# Mutating a nanobody against a Bacteroidales mRNA interferase

Target, an mRNA interferase from Bacteroidales: MKRFTIYQVSLDPVTGAEMNKTRPCLIVSPDEMNRKLKTVQIVPLTSQFRDLPIRIKIKANPLSGLTNDSYAALDQLKTVDKKRLGNRIGNVSDLEAQIVCDTLLEMYQY

Starting nanobody, numbered sequentially rather than by an antibody scheme: EVQLVESGGGVVQPGGSLRLSCAASGFTFSSYTMYWYRQAAGIERELIAAITPGGRGVYVDSVKGRFTISRDNSENTMYLQMNSLRAEDTGLYYCARYGLNFGSSPWTRESAYSWGQGTLVTVSS

A model of the two together, with the target as the first chain:
């Protein structure tokens, strides 16, 4: 599993406002962690627009493999076991990866 | 107060060149990734380029090889050199500082990010 790759991920069971079902998710954990650990850190994608600054647009195109423009929900960042990962869908662009990482840094700046 | 002021827009013929500037104040410019967006009429803003604090430029495919983003941290200014301009490059060009602005009300994509007012680029024969 490589950083900035989109996979189908099984998210259930969940509770409350957690995003659920099997859906595209973006791997945001570094490759060293992905190699060494049984888990990866992911953000789920949704085609539902919400006007929040922590929702980052990921364009539907041959690189991403998405059928609809989607949003990476950084507020739904979670760690999952690699067993939850299904098929690889595609990658985000370098520009999309940059804005995702800049947003994550702003979220956690002390 | 964060302020971003774009300049350098104008009317050019296809194949022409323009250089846009973004003058920044009110924050530590050298610490932030800076972004260029553009907006054609009837279309939402499109992110087209970014430049990291260390000066590494990143681009969408439609502008790679034609546009060059750069920055001068001593002058708190970002630039976009646009060559080989095409009609589809017509639009309002904005610079942006990435941020979340947790104190904004409402807390939206527009209010959380810092934007300039834009500079108009028109490519027509």
């Amino acid at each position: 599993m490589k950083r900035f790759t989109i996979y189908q991920v099984s998210l259930d069971p969940v509770t409350g406002a957690e995003m659920n079902k099997t859906r595209p998710c973006l791997i945001v954990s570094p490759d060293e962690m992905n190699r060494k650990l049984k888990t990866v850190q992911i953000v789920p994608l949704t085609s539902q627009f919400r006007d929040l600054p922590i929702r980052i647009k990921i364009k539907a195109n041959p690189l991403s493999g998405l059928t609809n423009d989607s949003y990476a929900a950084l507020d739904q960042l979670k760690t999952v076991d690699k067993k939850r990962l299904g098929n690889r869908i595609g990658n985000v662009s370098d520009l999309e990866a940059q804005i995702v990482c800049d947003t994550l840094l702003e979220m956690y700046q002390y | 107060e964060v302020q971003l002021v774009e300049s350098g827009g104008g009317v050019v013929q296809p194949g022409g060149s323009l250089r846009l500037s973004c003058a920044a104040s009110g924050f530590t410019f050298s610490s932030y990734t800076m972004y260029w967006y553009r907006q054609a009429a009837g279309i939402e803003r499109e992110l087209i380029a970014a430049i990291t604090p260390g000066g590494r430029g990143v681009y969408v495919d439609s502008v790679k090889g034609r546009f060059t983003i750069s920055r001068d941290n001593s002058e708190n200014t970002m630039y976009l050199q646009m060559n080989s301009l095409r009609a589809e490059d017509t639009g309002l060009y904005y610079c942006a500082r990435y941020g979340l602005n947790f104190g904004s009300s409402p807390w939206t994509r527009e209010s959380a990010y810092s934007w300039g007012q834009g500079t108009l680029v028109t490519v027509s024969s």

All structures, and all gains or losses in binding, were computed rather than measured.

## T108→P

With T108→P in place, predicted binding rose. In the binder's CDR3 loop, threonine had rested against target D51, whereas proline only grazed D51 and P53. Binder Y98 gained a hydrogen bond to the target's P53 backbone and binder R109 settled against D51, although binder A112 left P53. Proline restricts the backbone, so it may have steadied a useful loop shape. This design became the baseline.

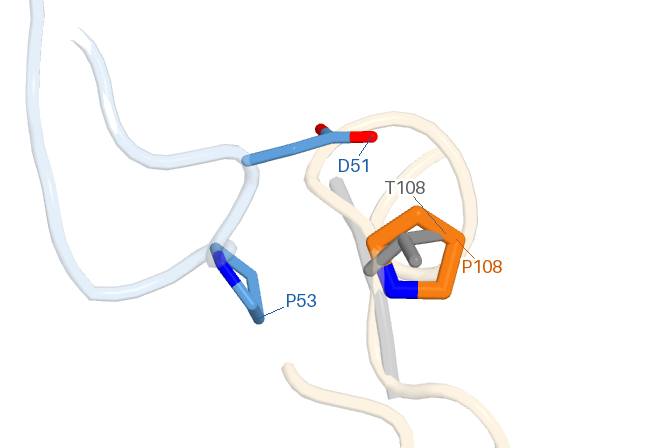
T108→P beside target D51 and P53, with the old side chain gray, the new one orange and target residues blue. Here and below, any dashes link polar atoms that lie close in one sampled model; the text follows the consensus of the predictions, so the two can differ.

## L100→E

The computed affinity with L100→E trailed the baseline's by a wide margin. This CDR3 leucine had nestled among target P53, I54, T103, E106 and M107, and with glutamate the binder could not be placed reliably. A negative charge probably suited neither the greasy patch nor the acidic E106. Leucine stayed.

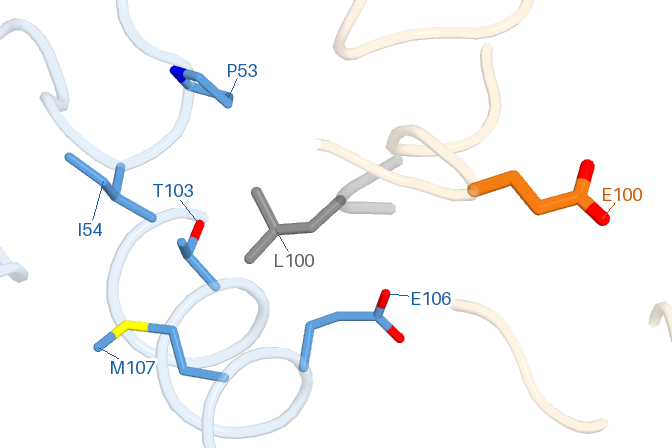
L100→E, laid onto the earlier design's pose, with target P53, I54, T103, E106 and M107.

## S111→K

When S111→K was introduced, the modeled complex was much weaker. The CDR3 serine had brushed target P53, while lysine found no lasting partner. Binder L100 also lost its packing against target T103, as did binder R109 against target D51, suggesting that the long, charged side chain disturbed the loop. The mutation was dropped.

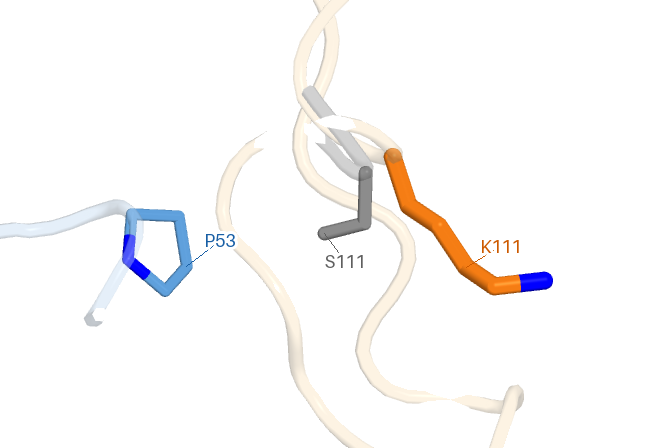
S111→K beside target P53.

## Y35→K/V58→Y

Once the binder took on Y35→K/V58→Y, its engagement was predicted to be badly impaired. Y35 in CDR1 had touched target I99 and hydrogen-bonded to D102, while V58 in CDR2 had lain against target D94 and L95. The new design had no trustworthy binding geometry. Either a charge beside hydrophobic I99 or extra bulk in CDR2 could have been responsible, and neither mutation was kept.

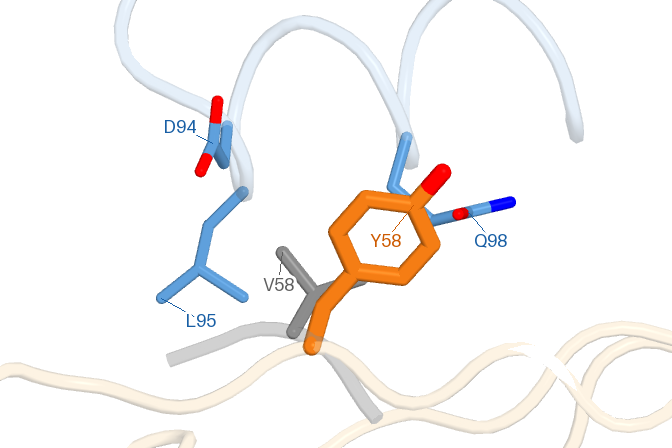
V58→Y with target D94, L95 and Q98.

## V58→P/P106→K

Modeling suggested that, upon V58→P/P106→K, the binder lost much of its affinity. Proline at 58 still met target D94 and L95 and added Q98, while CDR3 position 106 had no stable contact before or after. The contacts did not explain the loss, and the baseline stood.

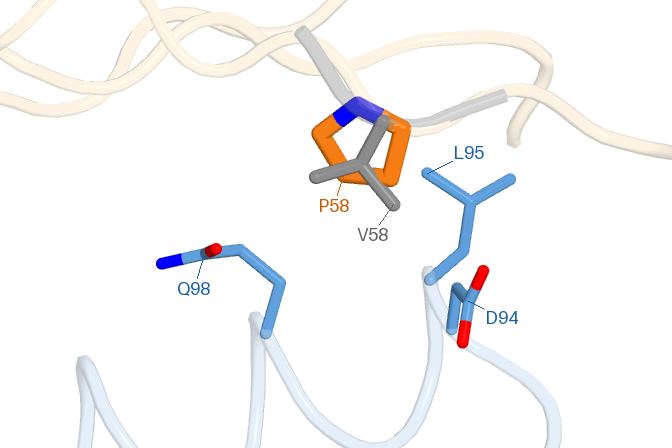
V58→P with target D94, L95 and Q98.

## V58→L/F102→L/P108→T

With V58→L/F102→L/P108→T in place, predicted binding fell. Leucine at 58 extended to target Q98, CDR3 position 102 lost its faint touch on target E106 and M107, and the restored threonine returned to target D51. Binder R56 traded its hydrogen bond to target Q98 for a salt bridge with D94, and binder Y98 lost its bond to target T103. No single mutation could be blamed, and all were discarded.

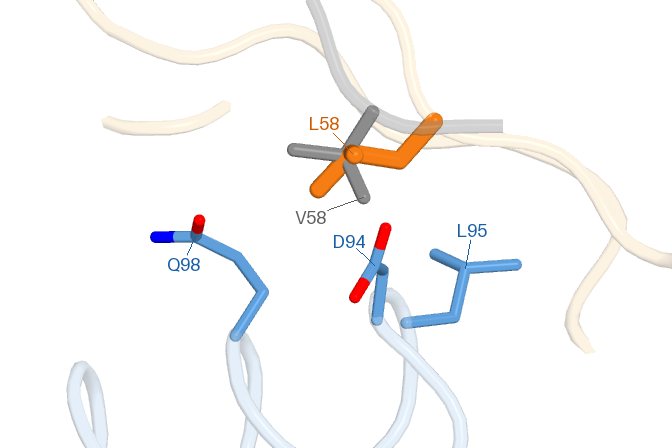
V58→L with target D94, L95 and Q98.

## T52→L

The affinity predicted for T52→L lay far below the baseline's. The CDR2 threonine had hardly reached target Q98. Leucine pressed against it, and binder R56 lost its hydrogen bond there. The larger, nonpolar side chain may have displaced a more useful polar interaction, and threonine was retained.

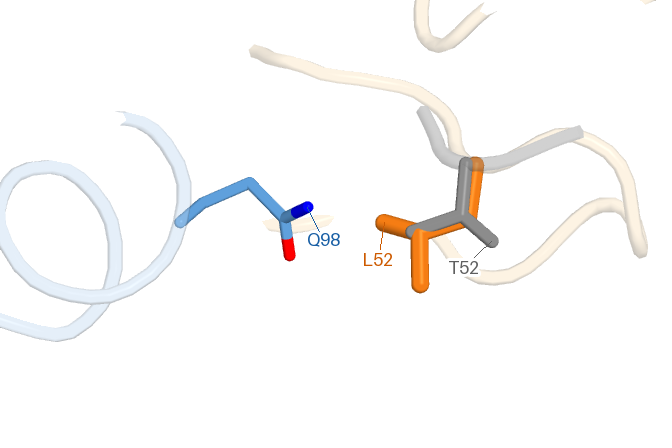
T52→L beside target Q98.

## Y98→R/R109→A

When Y98→R/R109→A was introduced into CDR3, the modeled complex was tighter. Arginine at 98, long and rich in hydrogen-bond donors, preserved tyrosine's bonds to target T103 and the P53 backbone, and still touched I99. Alanine at 109 kept a backbone bond to target D51 but gave up packing on F49, D51 and L52 and a bond to the R55 backbone. The contacts offered no clear reason for the gain. Both mutations entered the baseline.

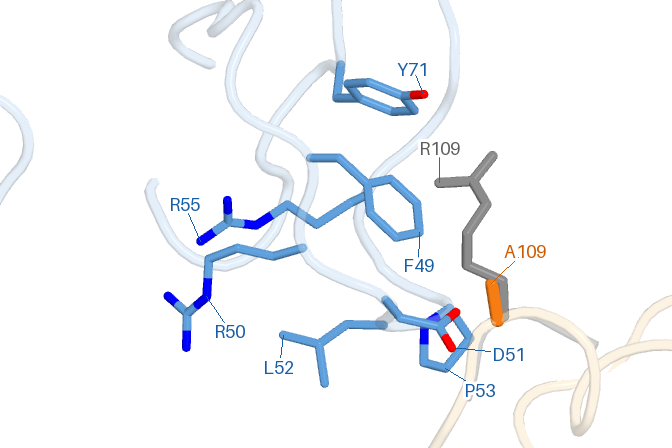
R109→A with nearby target residues, including F49, D51, L52 and R55.

## Y32→R/G54→D/G99→S

Once the binder took on Y32→R/G54→D/G99→S, its engagement was expected to be enhanced. In CDR1, Y32 had lacked a steady partner, but arginine formed a salt bridge with target E106. In CDR3, serine at 99 hydrogen-bonded to the same glutamate, which glycine had only skimmed. CDR2 position 54 made no lasting contact either way. Better pairing with E106 was a plausible cause, though no mutation was tested alone. All three were carried forward.

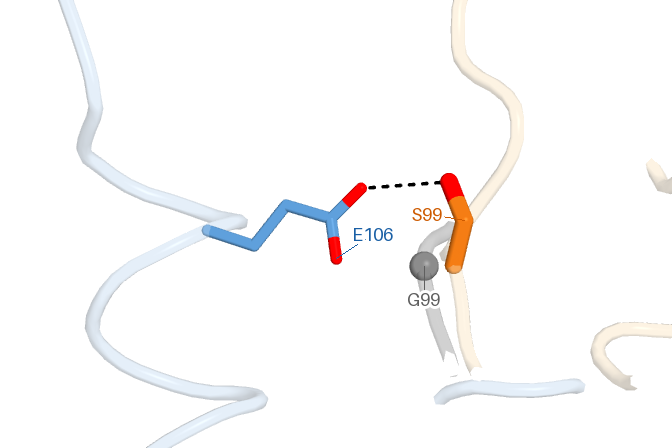
G99→S beside target E106.

## V58→F/F102→L/A109→V

Modeling suggested that V58→F/F102→L/A109→V cost the binder affinity. Phenylalanine at 58 added contact with target Q98, and valine at 109 engaged target D51 and L52. However, leucine at 102 gave up the ring's packing on target M107, binder L47 left target I99, and binder R56 lost its bond to Q98. These losses apparently outweighed the new contacts, and the baseline was unchanged.

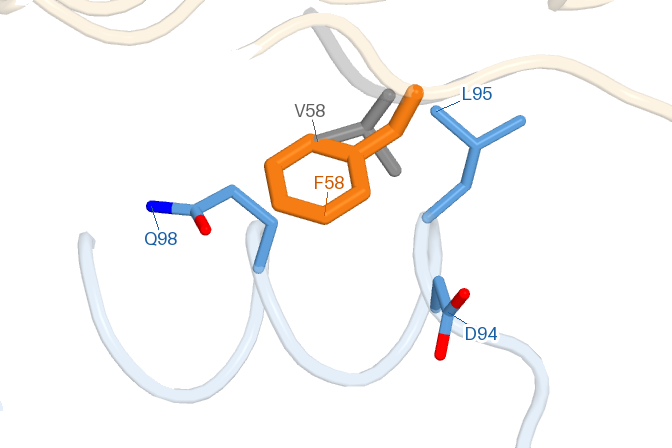
V58→F with target D94, L95 and Q98.

## V58→Y/R98→T

With V58→Y/R98→T in place, computed binding fell sharply. Tyrosine at 58 touched the same residues as valine. Threonine at 98 lay against target D102, abandoning arginine's links to P53, I99 and T103, probably because it was too short to span them. New contacts formed elsewhere, but binder T33, R56 and S99 lost their respective hydrogen bonds to target D102, Q98 and E106. The pair was rejected.

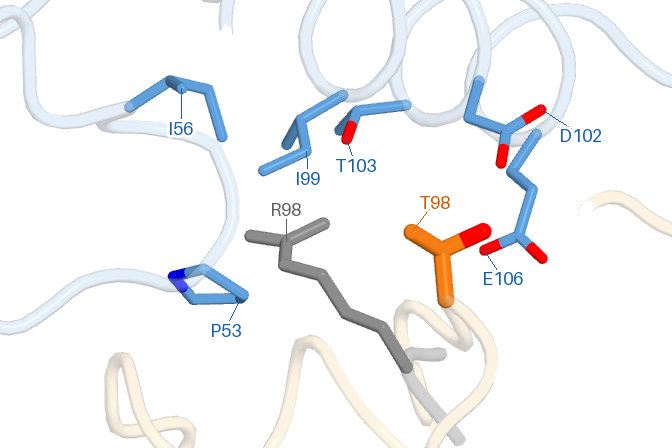
R98→T with target P53, I56, I99, D102, T103 and E106.

## A50→Y

The modeled affinity with A50→Y fell far short of the baseline's. The small CDR2 alanine had just grazed target L95. Tyrosine reached target I99 and hydrogen-bonded to D102 and the Q98 backbone, but binder T33 and Y35 lost their bonds to D102, and Y35 left I99. The bulky ring seemed to force a less favorable fit, and alanine stayed.

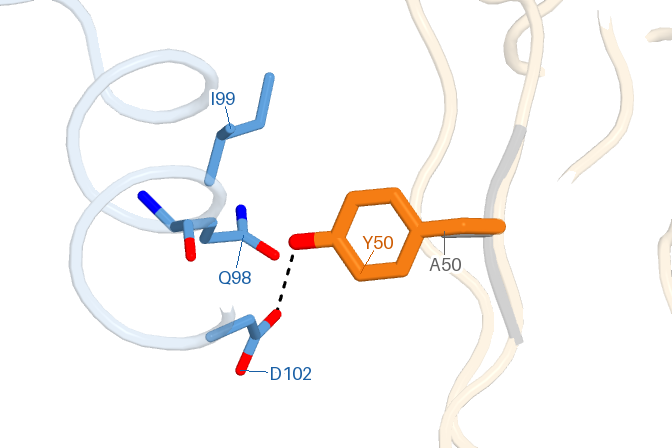
A50→Y, with the old binder laid onto the new pose, beside target Q98, I99 and D102.

## V58→P/P108→T

When V58→P/P108→T was introduced, the predicted complex was about as tight as before. Proline at 58 preserved contact with target D94 and L95. Position 108 shifted from target L52 and P53 to D51, while binder W107 picked up L52, perhaps compensating. Proline at 58 was therefore tolerable in this setting, but the baseline was not replaced.

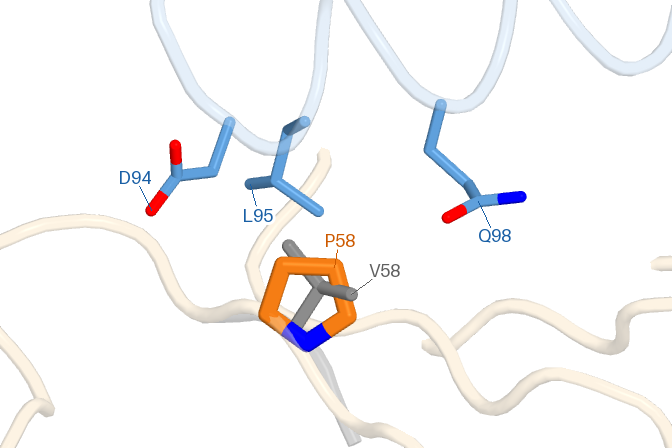
V58→P with target D94, L95 and Q98.

## Y35→L/F102→M

Once the binder took on Y35→L/F102→M, its engagement was predicted to be roughly preserved. Leucine at 35 kept the packing on target I99 without the hydrogen bond to D102, and methionine at binder position 102 let go of target M107. Both lost contacts appeared dispensable here. The baseline stayed as it was.

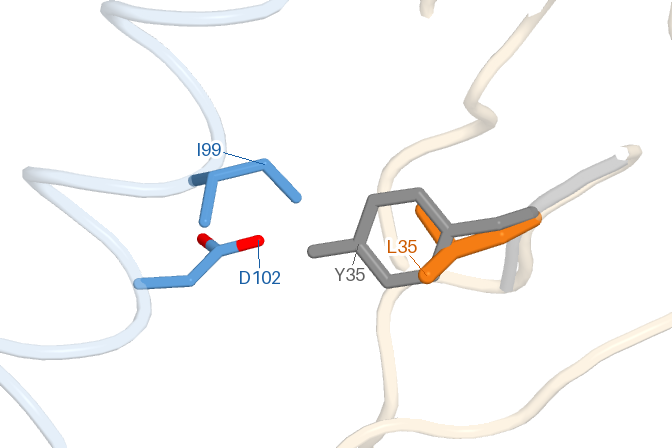
Y35→L beside target I99 and D102.

## T33→I

Modeling suggested that, upon T33→I, the binder lost affinity. The CDR1 threonine had hydrogen-bonded to target D102. Isoleucine merely leaned on Q98 and D102, and binder R98 slipped off target I99. Replacing a hydroxyl with hydrocarbon beside a carboxylate was probably unfavorable, and threonine was kept.

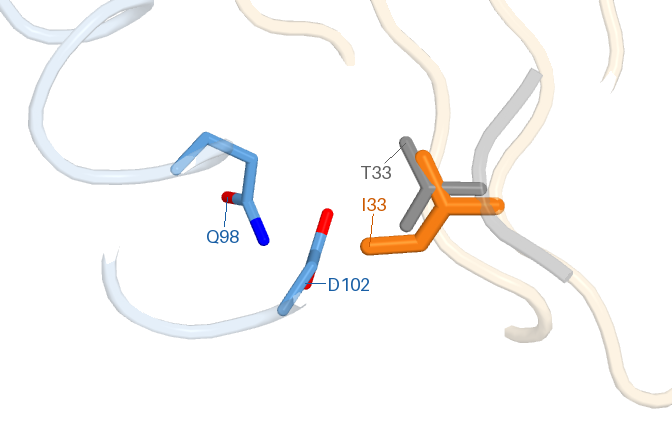
T33→I beside target Q98 and D102.

## V58→F/P108→G

With V58→F/P108→G in place, predicted binding dropped steeply. Phenylalanine again reached target Q98, and binder R56 again lost its bond there. Glycine only skimmed target D51, L52 and P53, where proline had sat against the latter two, although binder W107 gained contact with L52. Crowding in CDR2 and a looser CDR3 may both have contributed. Neither mutation was adopted.

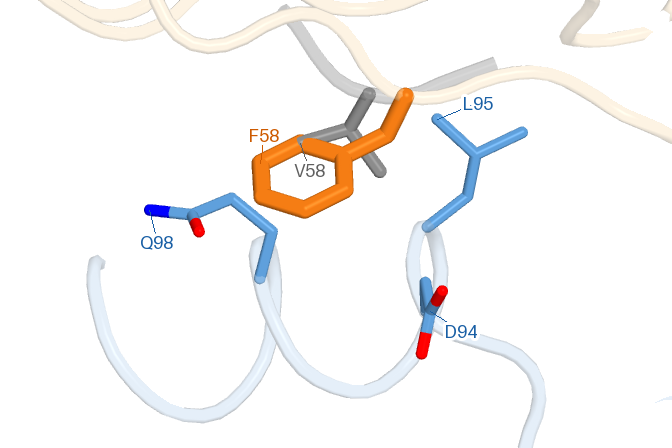
V58→F with target D94, L95 and Q98.

## The final design

The best design combined Y32→R/G54→D/Y98→R/G99→S/T108→P/R109→A. It was predicted to bind far better than the starting nanobody, with a confidently modeled interface.

Final sequence: EVQLVESGGGVVQPGGSLRLSCAASGFTFSSRTMYWYRQAAGIERELIAAITPDGRGVYVDSVKGRFTISRDNSENTMYLQMNSLRAEDTGLYYCARRSLNFGSSPWPAESAYSWGQGTLVTVSS

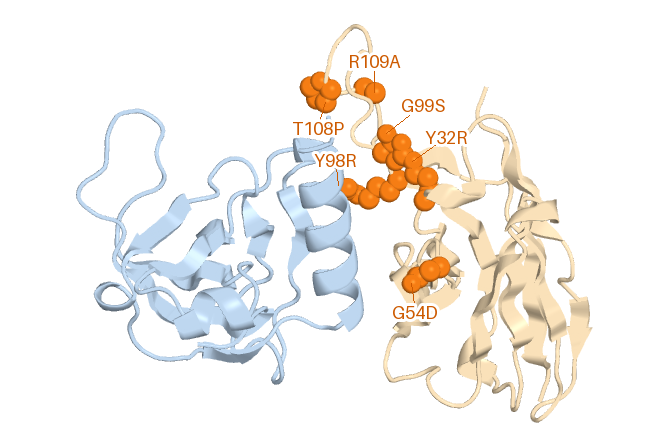
The final complex, with the target pale blue, the binder pale orange and side chains that differ from the start as orange spheres.

## What this target wants from a binder

The predictions favored a hydrophobic CDR3 anchor with polar partners for the target's acidic helix. Binder L100 covered target P53, I54 and M107, with binder W107 and P108 against the loop around P53. Proline at 108 helped on its own, although threonine was tolerated in one later combination. A long hydrogen-bonding side chain at 98, arginine or tyrosine, linked that loop to target T103.

Along the helix, the favored design paired binder R32 and S99 with target E106, binder T33 with target D102, and binder R56 with target Q98. Binder Y35, L47 and V58 supplied packing around target L95 and I99, with leucine apparently sufficient at 35. The binder's framework E44 added a salt bridge to target K57.

The predictions argued against glutamate at binder position 100, lysine at 111, loss of the hydroxyl at 33, and bulk at 50 or 52. Every design with a larger residue at 58 also fared worse, though always alongside other mutations, as did every design that lost the bond between binder R56 and target Q98. Extra packing tended not to pay when it displaced established hydrogen bonds.